Engineer: The most distinctive residue at this site is a histidine, fittingly for the target, a histidine-containing phosphotransfer protein from Rosales.

The target sequence is: MGSNPLRQQVASMRQSLFDEEILDKQFMQMEQLEDVDNPNFAEEVMTLYFRDSTKLIATVEQALEKPPYDVNKLDKSLHQLKGSSASVGANKVWIETNQMRESLKAGDLERTKAQLQQIKLAHETLRGKVEPYFHLLRQVGPPEIAQRPK

The starting design, a 66-residue minibinder, is: MFEKLLKMVLEARNDKEVEDAVQEILREVGDPEIVFLIVEGVINDPSVPKKDKRTLFKSQYFLFIN

Computed backbone of the complex, before any changes:
């Protein structure tokens, strides 16, 4: 009884992540790998992703602070951000990273710097929605308890 | 060669050992897209235990980060 409104909130939060295209189907693949031996695998991988993506964004930001700009280093870091975002289903970050890579290839420095701000916004939005979702998900309890509510 | 390196990923005890195994596989194969496709094929095999699929999924993740 006490978990019924919480289960509804968890389900609604999860649905909004997909409806807003913040997460994509690759996130569902991580969820499919959860079981009784590792019930929080998606959260585990997302924690690695936030650790690594935060470092990558900081590296890109520092590389754009002043000339000369190391375009190869910038593109390498953006490639890593793109690939890791695709792996975990971080759809908005993936989109903005691709756009930044395009503006960097075009030599459009002003647009490249603006795209960095869009990556940061998408990343902050993802963290701000996903972390509360995982917190509430843990409060629902293990799947065996949820099988047949009484 | 692939079997040996794949076994090293599956025997990894922590994330660092997974990362080390991925680096060795990359050194031997040289093309991360080939490594990704092989691992994805194993992940999608219903006979593979979820424990092993989770380790392989993280190896794919570390493939991108390195």
């Amino acid at each position: 009884m006490g978990s019924n409104p919480l289960r509804q909130q968890v389900a609604s939060m999860r649905q909004s992540l997909f409806d807003e295209e913040i997460l994509d189907k690759q996130f569902m693949q991580m969820e499919q790998l959860e079981d009784v031996d590792n019930p929080n695998f998606a959260e585990e991988v997302m924690t690695l992703y936030f650790r690594d993506s935060t470092k990558l964004i900081a590296t890109v930001e520092q590389a754009l602070e002043k000339p000369p700009y190391d375009v190869n280093k910038l593109d390498k870091s953006l490639h890593q951000l793109k690939g890791s975002s695709a792996s975990v289903g971080a759809n908005k970050v993936w989109i903005e990273t691709n756009q930044m890579r395009e503006s960097l290839k075009a030599g459009d420095l002003e647009r490249t710097k603006a795209q960095l701000q869009q990556i940061k916004l998408a990343h902050e939005t993802l963290r701000g929605k996903v972390e509360p979702y995982f917190h509430l998900l843990r409060q629902v309890g293990p799947p065996e308890i949820a099988q047949r509510p009484k | 060669m692939f079997e040996k390196l794949l076994k090293m990923v599956l025997e990894a005890r922590n994330d660092k050992e997974v990362e080390d195994a991925v680096q060795e596989i990359l050194r031997e194969v040289g093309d991360p897209e080939i490594v990704f496709l092989i691992v994805e094929g194993v992940i999608n095999d219903p006979s593979v235990p979820k424990k092993d699929k989770r380790t392989l999924f993280k190896s794919q993740y570390f493939l991108f980060i390195n």

What evidence do we have?

Analyst: Every structure and outcome here is computed, and no binding has been measured. The starting model lays binder helix 4 across the target, with binder Arg54 and Phe57 against target Leu33 and Phe41, and binder Tyr61 among target Leu48, Tyr49 and Val88. Each mutant carries substitutions in the binder and is compared with the working design, the best so far.

Engineer: What happens with lysine 50 to leucine and phenylalanine 64 to arginine, both in helix 4?

Analyst: Predicted stability is about the same, so the working design stays. Leu50 still rests on target Leu33 and Asp35 but cannot make lysine's hydrogen bonds to the backbone of target Gln32 and Glu34. Arg64 keeps target Gly83 and loses Ser87. Those lost contacts appear dispensable here.

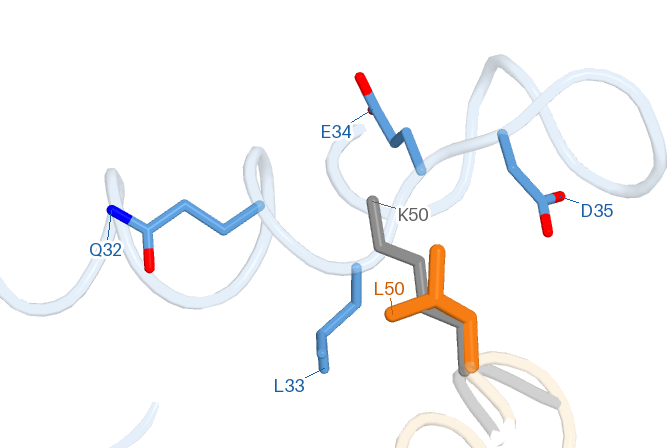
Lysine 50 to leucine beside target Gln32, Leu33, Glu34 and Asp35, with the old side chain gray, the new one orange and target residues blue. Here and below, any dashes link polar atoms that lie close in one sampled model; the description keeps to bonds found in a majority of the models.

Engineer: And phenylalanine 57 to tyrosine with phenylalanine 62 to leucine, in the same helix?

Analyst: This pair is predicted to stabilize the complex and becomes the working design. Tyr57 keeps the ring's packing against target Met30, Leu33 and Phe41, and adds hydrogen bonds to target Gln26 and the Ser87 backbone. Position 62 goes from grazing the target to no steady contact, while binder Glu33 and Phe64 gain contacts with target His79. The hydroxyl plausibly suits this polar rim, though neither substitution is isolated.

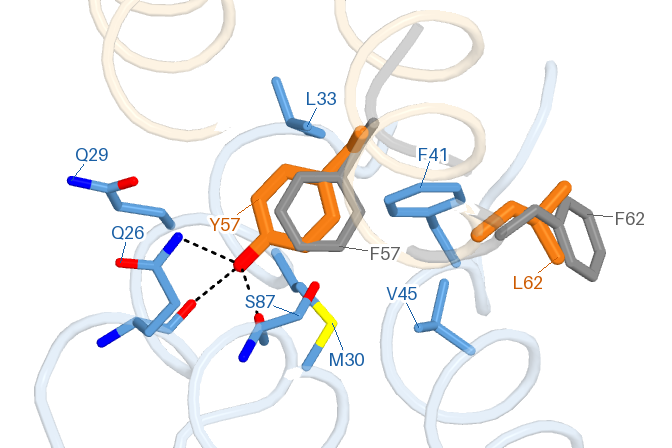
Phenylalanine 57 to tyrosine and phenylalanine 62 to leucine, with target Gln26, Met30, Leu33, Phe41 and Ser87.

Engineer: In helix 3, what about glutamate 33 to aspartate with leucine 37 to glutamate?

Analyst: Together they are predicted to stabilize the complex, and both carry forward. The shorter Asp33 keeps the hydrogen bond to target His79 and the salt bridge to target Lys82, and now also lies against the histidine. Binder Phe36 gains packing on target Ala86. Position 37 has no steady contact before or after, so the source of the gain is uncertain.

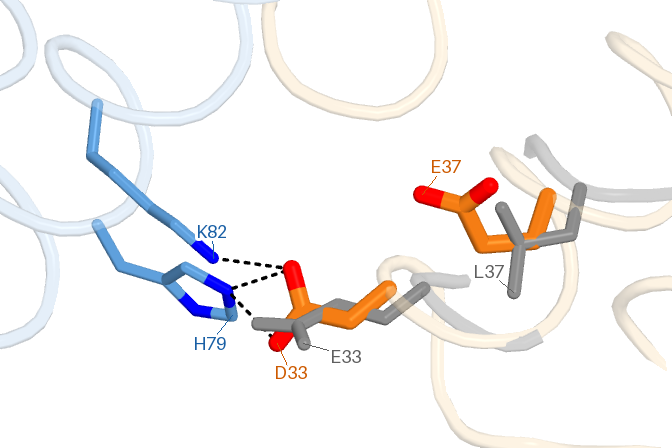
Glutamate 33 to aspartate and leucine 37 to glutamate, with target His79 and Lys82.

Engineer: What does asparagine 66 to histidine do at the binder's tail?

Analyst: It leaves predicted stability essentially unchanged and is not kept. Either side chain only brushes target Gln80.

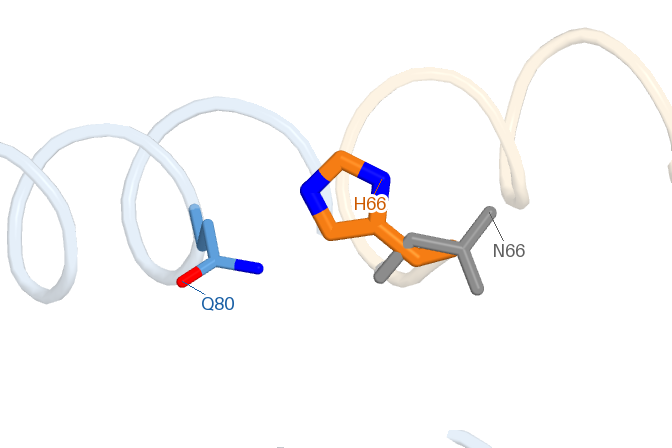
Asparagine 66 to histidine near target Gln80.

Engineer: How about glutamate 40 to histidine, in helix 3, with lysine 50 to serine?

Analyst: That mutant is predicted to destabilize the complex and is dropped. Glu40 hydrogen-bonds to target Gln26, whereas His40 hardly reaches it. Ser50 gives up target Gln32, Leu33 and Glu34 and meets the target's terminal Lys150 instead. Either loss could be responsible.

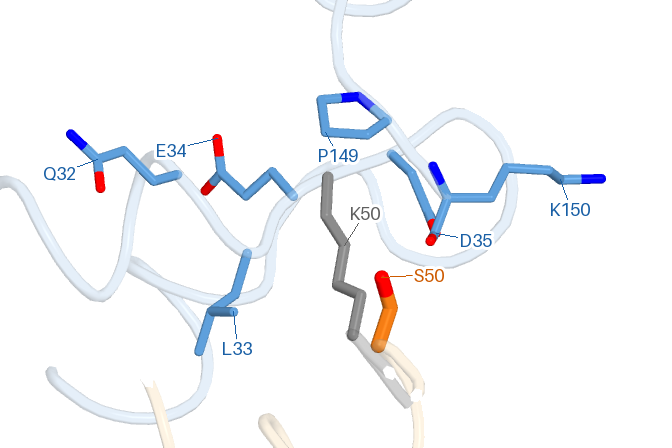
Lysine 50 to serine, with target Gln32, Leu33, Glu34 and Lys150.

Engineer: And tyrosine 57 to lysine by itself?

Analyst: Lysine is predicted to stabilize the complex, giving a new working design. It loses the ring's contact with target Leu33 but still lies along target Met30 and Phe41, and hydrogen-bonds to target Gln26, Gln29 and the Ser87 backbone. Binder Ile43 also settles against target Gln29. Lysine's hydrocarbon stem probably suits the greasy floor here, while its flexible amine reaches the polar rim.

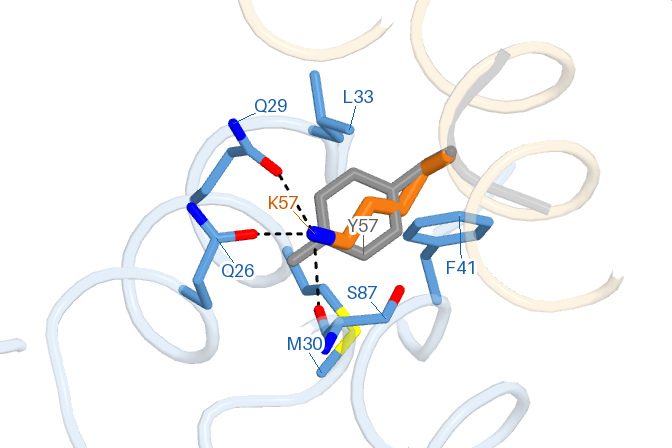
Tyrosine 57 to lysine among target Gln26, Gln29, Met30, Leu33, Phe41 and Ser87.

Engineer: What comes of lysine 58 to tyrosine, in helix 4, with asparagine 66 to glutamine?

Analyst: The complex is predicted to be about as stable as before, so neither is adopted. Lys58 packs against target Phe41 and forms a salt bridge with target Glu44, while Tyr58 leans on target Leu48 instead. Gln66 has no steady contact. The salt bridge seems replaceable, perhaps offset by the new packing.

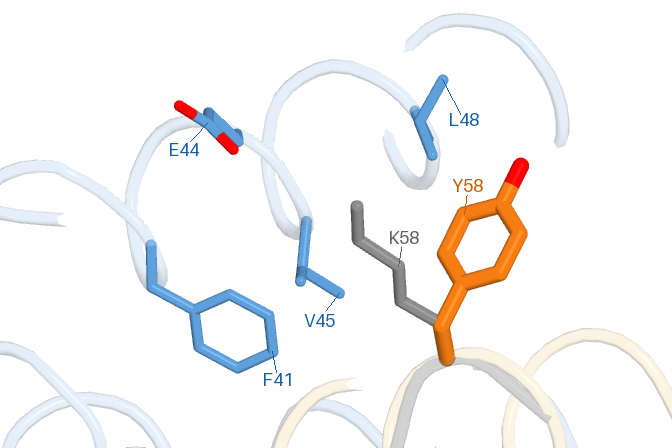
Lysine 58 to tyrosine, with target Phe41, Glu44 and Leu48.

Engineer: What about phenylalanine 64 to alanine?

Analyst: The prediction shows no real change in stability, and Phe64 stays. Its ring covers target His79, Gln80 and Gly83, whereas alanine touches target Gly83 and Ser84. The neighboring binder Ile65 takes over a backbone hydrogen bond to target Gln80. Despite its size, the ring apparently adds little.

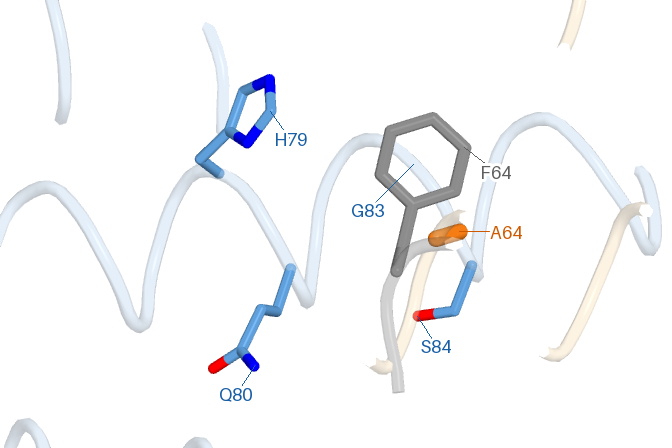
Phenylalanine 64 to alanine, with target His79, Gln80, Gly83 and Ser84.

Engineer: And aspartate 15 to glutamate, in helix 2, with aspartate 33 to glutamate?

Analyst: Predicted stability holds level, as does the working design. Position 15 has no steady contact either way. Glu33 keeps the hydrogen bond to target His79 and trades packing against it for a salt bridge with target Lys82. Either acid seems to serve, which cautions against crediting the earlier gain to aspartate alone.

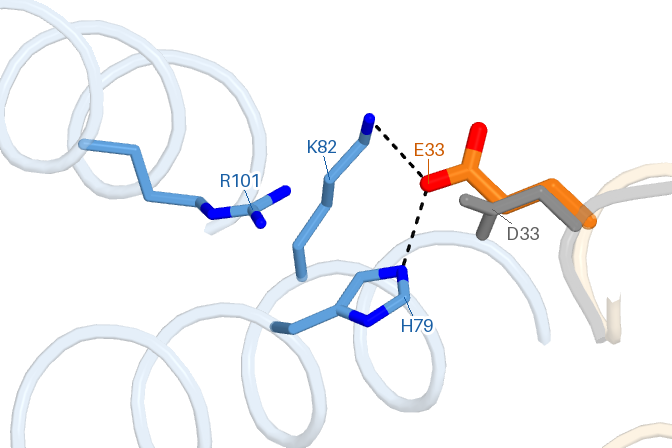
Aspartate 33 to glutamate, with target His79, Lys82 and Arg101.

Engineer: How does arginine 54 to tyrosine with lysine 57 to serine fare, both in helix 4?

Analyst: It is predicted to destabilize the complex severely and is discarded. Tyr54 preserves arginine's packing on target Leu33, Asn38 and Phe41 and its bond to the Leu33 backbone, but the salt bridge to target Asp35 becomes a simple hydrogen bond. Ser57 retains only target Phe41, and binder Glu40 loses its bond to target Gln26. Lost charge pairing and lost reach may both contribute.

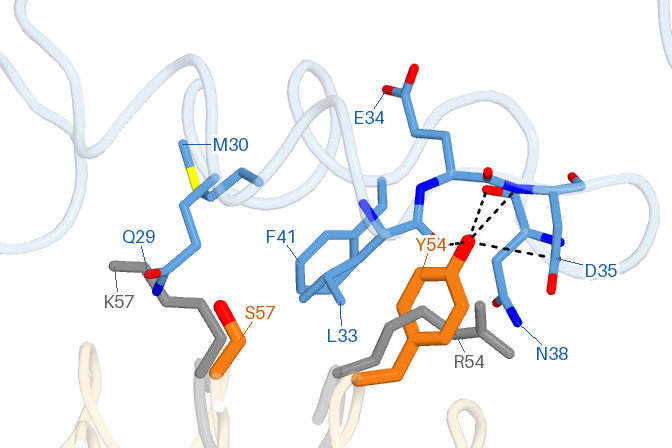
Arginine 54 to tyrosine and lysine 57 to serine, with target Met30, Leu33, Asp35, Asn38 and Phe41.

Engineer: What about phenylalanine 36 to leucine and glutamate 40 to leucine, in helix 3?

Analyst: These are predicted to destabilize the complex greatly, so both are left behind. The binder shifts position. Leu36 moves to target His79, Lys82 and Gly83, and Leu40 occupies the old Phe36 spot on target Ala86 and Ser87. Glu40's hydrogen bonds to target Gln26 and Gln29 disappear, as does binder Asp33's hold on target His79. The original pair may help keep helix 3 in register.

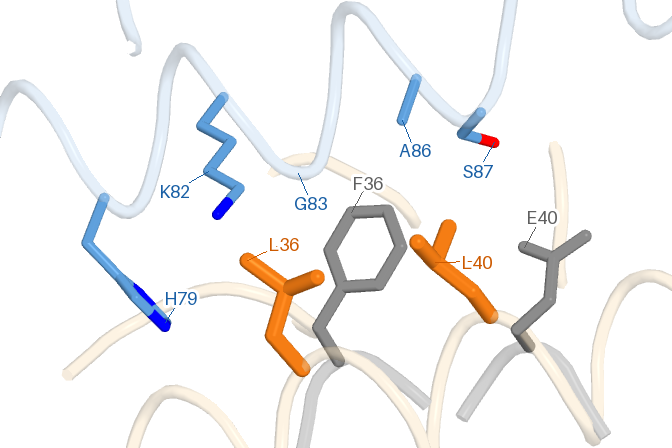
Phenylalanine 36 to leucine and glutamate 40 to leucine, the old binder laid onto the new pose, with target His79, Lys82, Gly83, Ala86 and Ser87.

Engineer: And valine 39 to isoleucine, in helix 3, with lysine 50 to asparagine?

Analyst: No appreciable change in stability is predicted, and neither is retained. Position 39 makes no steady contact in either form. Asn50 keeps only the packing on target Leu33, again suggesting that lysine's hydrogen bonds to the target backbone are optional.

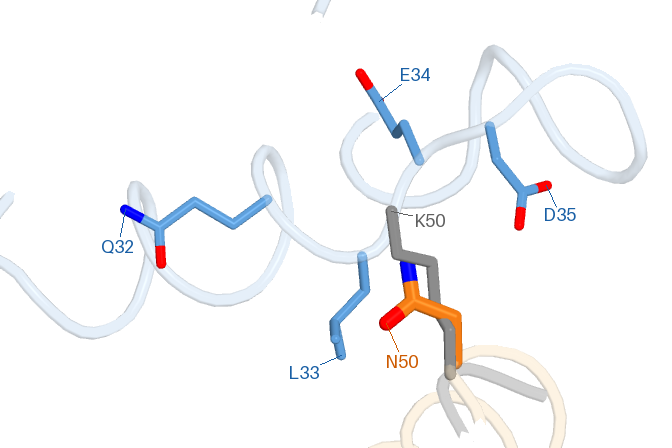
Lysine 50 to asparagine, with target Gln32, Leu33, Glu34 and Asp35.

Engineer: What do glutamate 40 to asparagine and lysine 58 to arginine do?

Analyst: They are predicted to be roughly neutral for the complex, so the working design stands. Asn40 maintains the hydrogen bonds to target Gln26 and Gln29, and Arg58 reproduces lysine's contacts with target Phe41 and Glu44. Position 40 seems to need hydrogen bonding more than negative charge.

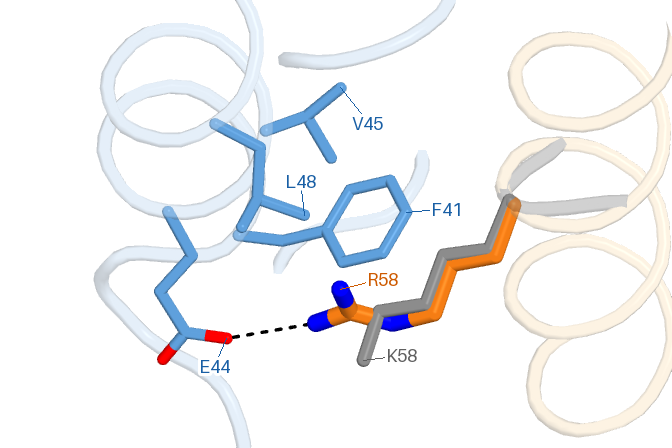
Lysine 58 to arginine, with target Phe41, Glu44 and Leu48.

Engineer: How about lysine 57 to arginine with tyrosine 61 to alanine, in helix 4?

Analyst: The pair is predicted to destabilize the complex sharply and is set aside. Tyr61 nestles among target Leu48, Tyr49, Ser84, Ser87 and Val88 and hydrogen-bonds to target Asp52, while alanine scarcely reaches the surface. Emptying that pocket is a likely cause, but Arg57 also loses target Gln26, Met30 and Ser87, so the effects cannot be separated.

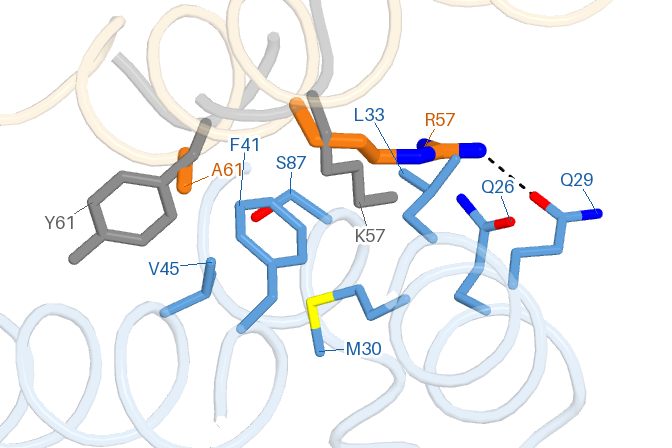
Lysine 57 to arginine and tyrosine 61 to alanine, with target Gln26, Gln29, Met30, Phe41 and Ser87.

Engineer: And glutamate 40 to aspartate with lysine 57 to valine?

Analyst: This combination is predicted to destabilize the complex and goes no further. Asp40 only skims target Gln26 and Gln29. Val57 packs against target Met30 and Phe41 but has no polar tip, so both positions lose their bonds to the glutamines. Length alone cannot explain aspartate's lost bonds, since the similarly sized asparagine makes them with Lys57 present.

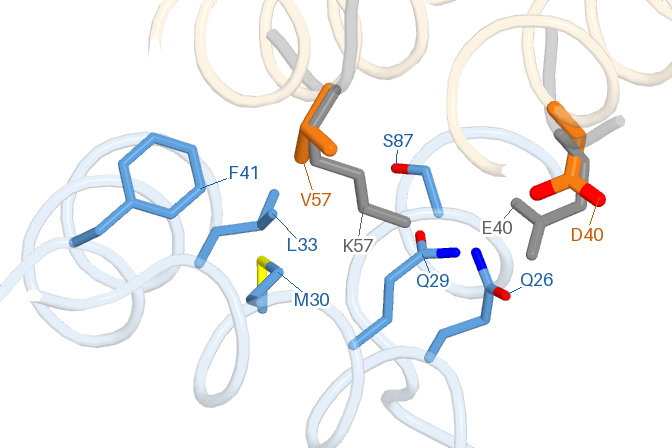
Lysine 57 to valine and glutamate 40 to aspartate, with target Gln26, Gln29, Met30, Phe41 and Ser87.

Engineer: What about asparagine 44 to tyrosine, in helix 3?

Analyst: Predicted stability barely moves, and Asn44 remains. The ring turns a glancing contact with target Gln29 into packing, with no evident benefit.

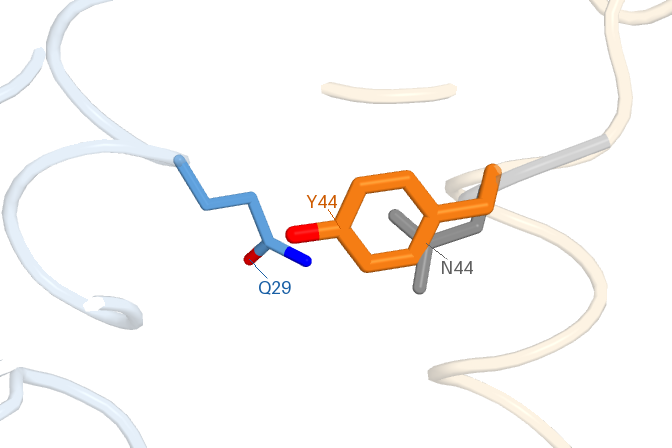
Asparagine 44 to tyrosine beside target Gln29.

Engineer: And phenylalanine 36 to histidine with glutamate 40 to proline?

Analyst: This mutant is predicted to destabilize the complex substantially and is not taken up. Phe36's packing on target Ala86 and Ser87 and Glu40's bonds to target Gln26 and Gln29 vanish, and neither replacement makes steady contact. Histidine is more polar than phenylalanine, and proline may also strain helix 3.

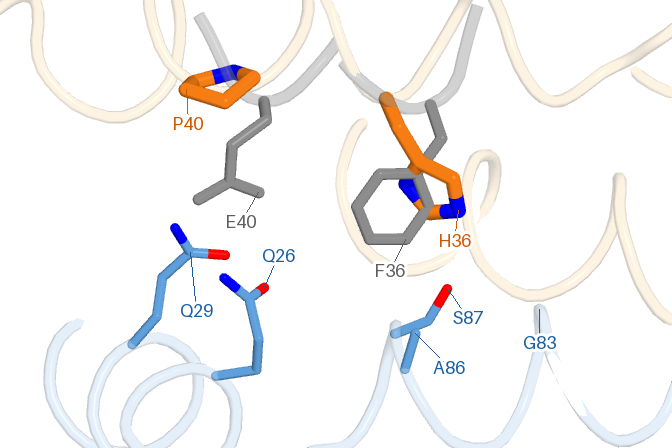
Phenylalanine 36 to histidine and glutamate 40 to proline, with target Gln26, Gln29, Ala86 and Ser87.

Engineer: What happens with lysine 57 to valine and lysine 58 to proline?

Analyst: They are predicted to destabilize the complex, so both lysines stay. Val57 again keeps target Met30 and Phe41 without any hydrogen bonds. Pro58 touches target Phe41 but loses the salt bridge to target Glu44. Since the Tyr58 mutant tolerates that loss, the missing bonds at 57 or proline's disturbance of helix 4 are likelier causes.

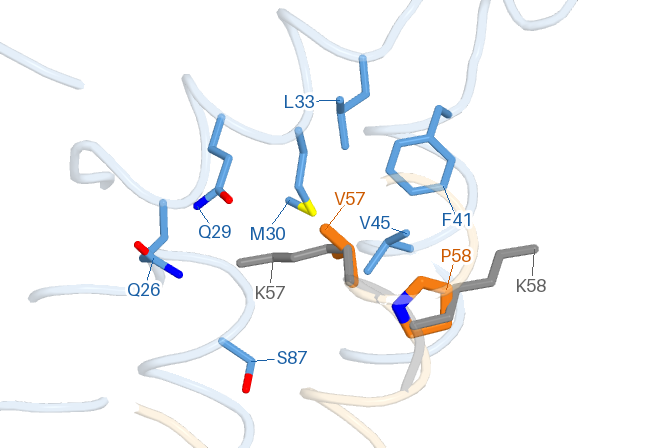
Lysine 57 to valine and lysine 58 to proline, with target Gln26, Gln29, Met30, Phe41 and Ser87.

Engineer: Which design is best overall?

Analyst: The one carrying Asp33, Glu37, Lys57 and Leu62. It is predicted to stabilize the complex greatly relative to the start, and its modelled interface is confident.

Its sequence is: MFEKLLKMVLEARNDKEVEDAVQEILREVGDPDIVFEIVEGVINDPSVPKKDKRTLKKSQYLLFIN

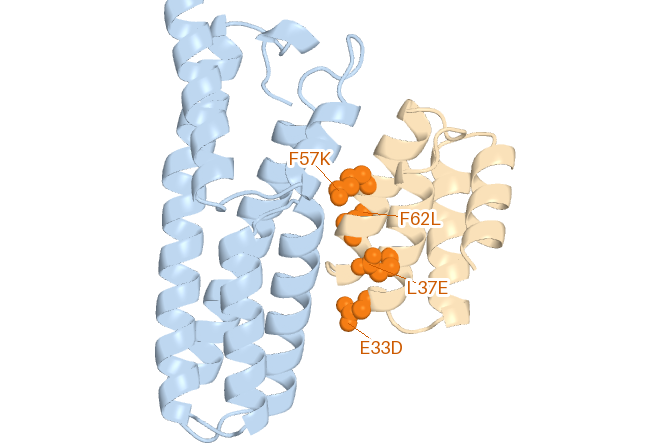
The whole final complex, with the target pale blue, the binder pale orange and side chains that differ from the start as orange spheres.

Engineer: So what does this target want from a binder?

Analyst: The predictions favor side chains that combine packing with a polar tip. On binder helix 4, that means lysine at 57, crossing target Met30 and Phe41 to reach Gln26 and Gln29, arginine at 54 paired with target Asp35, and tyrosine at 61 between target Leu48, Tyr49 and Asp52. On binder helix 3, they favor phenylalanine at 36 over target Ala86 and Ser87, glutamate or asparagine at 40 for the target glutamines, and either acid at 33 beside target His79. Only the preference for lysine over tyrosine at 57 is shown in isolation, and the rest is inferred from paired substitutions.

Binder positions 44, 50, 58, 64 and 66 accept some variety with little predicted change. The predictions argue against short side chains at 57 or 61, proline in the contacting helices, and substitutions that break the hydrogen bonds to target Gln26 and Gln29.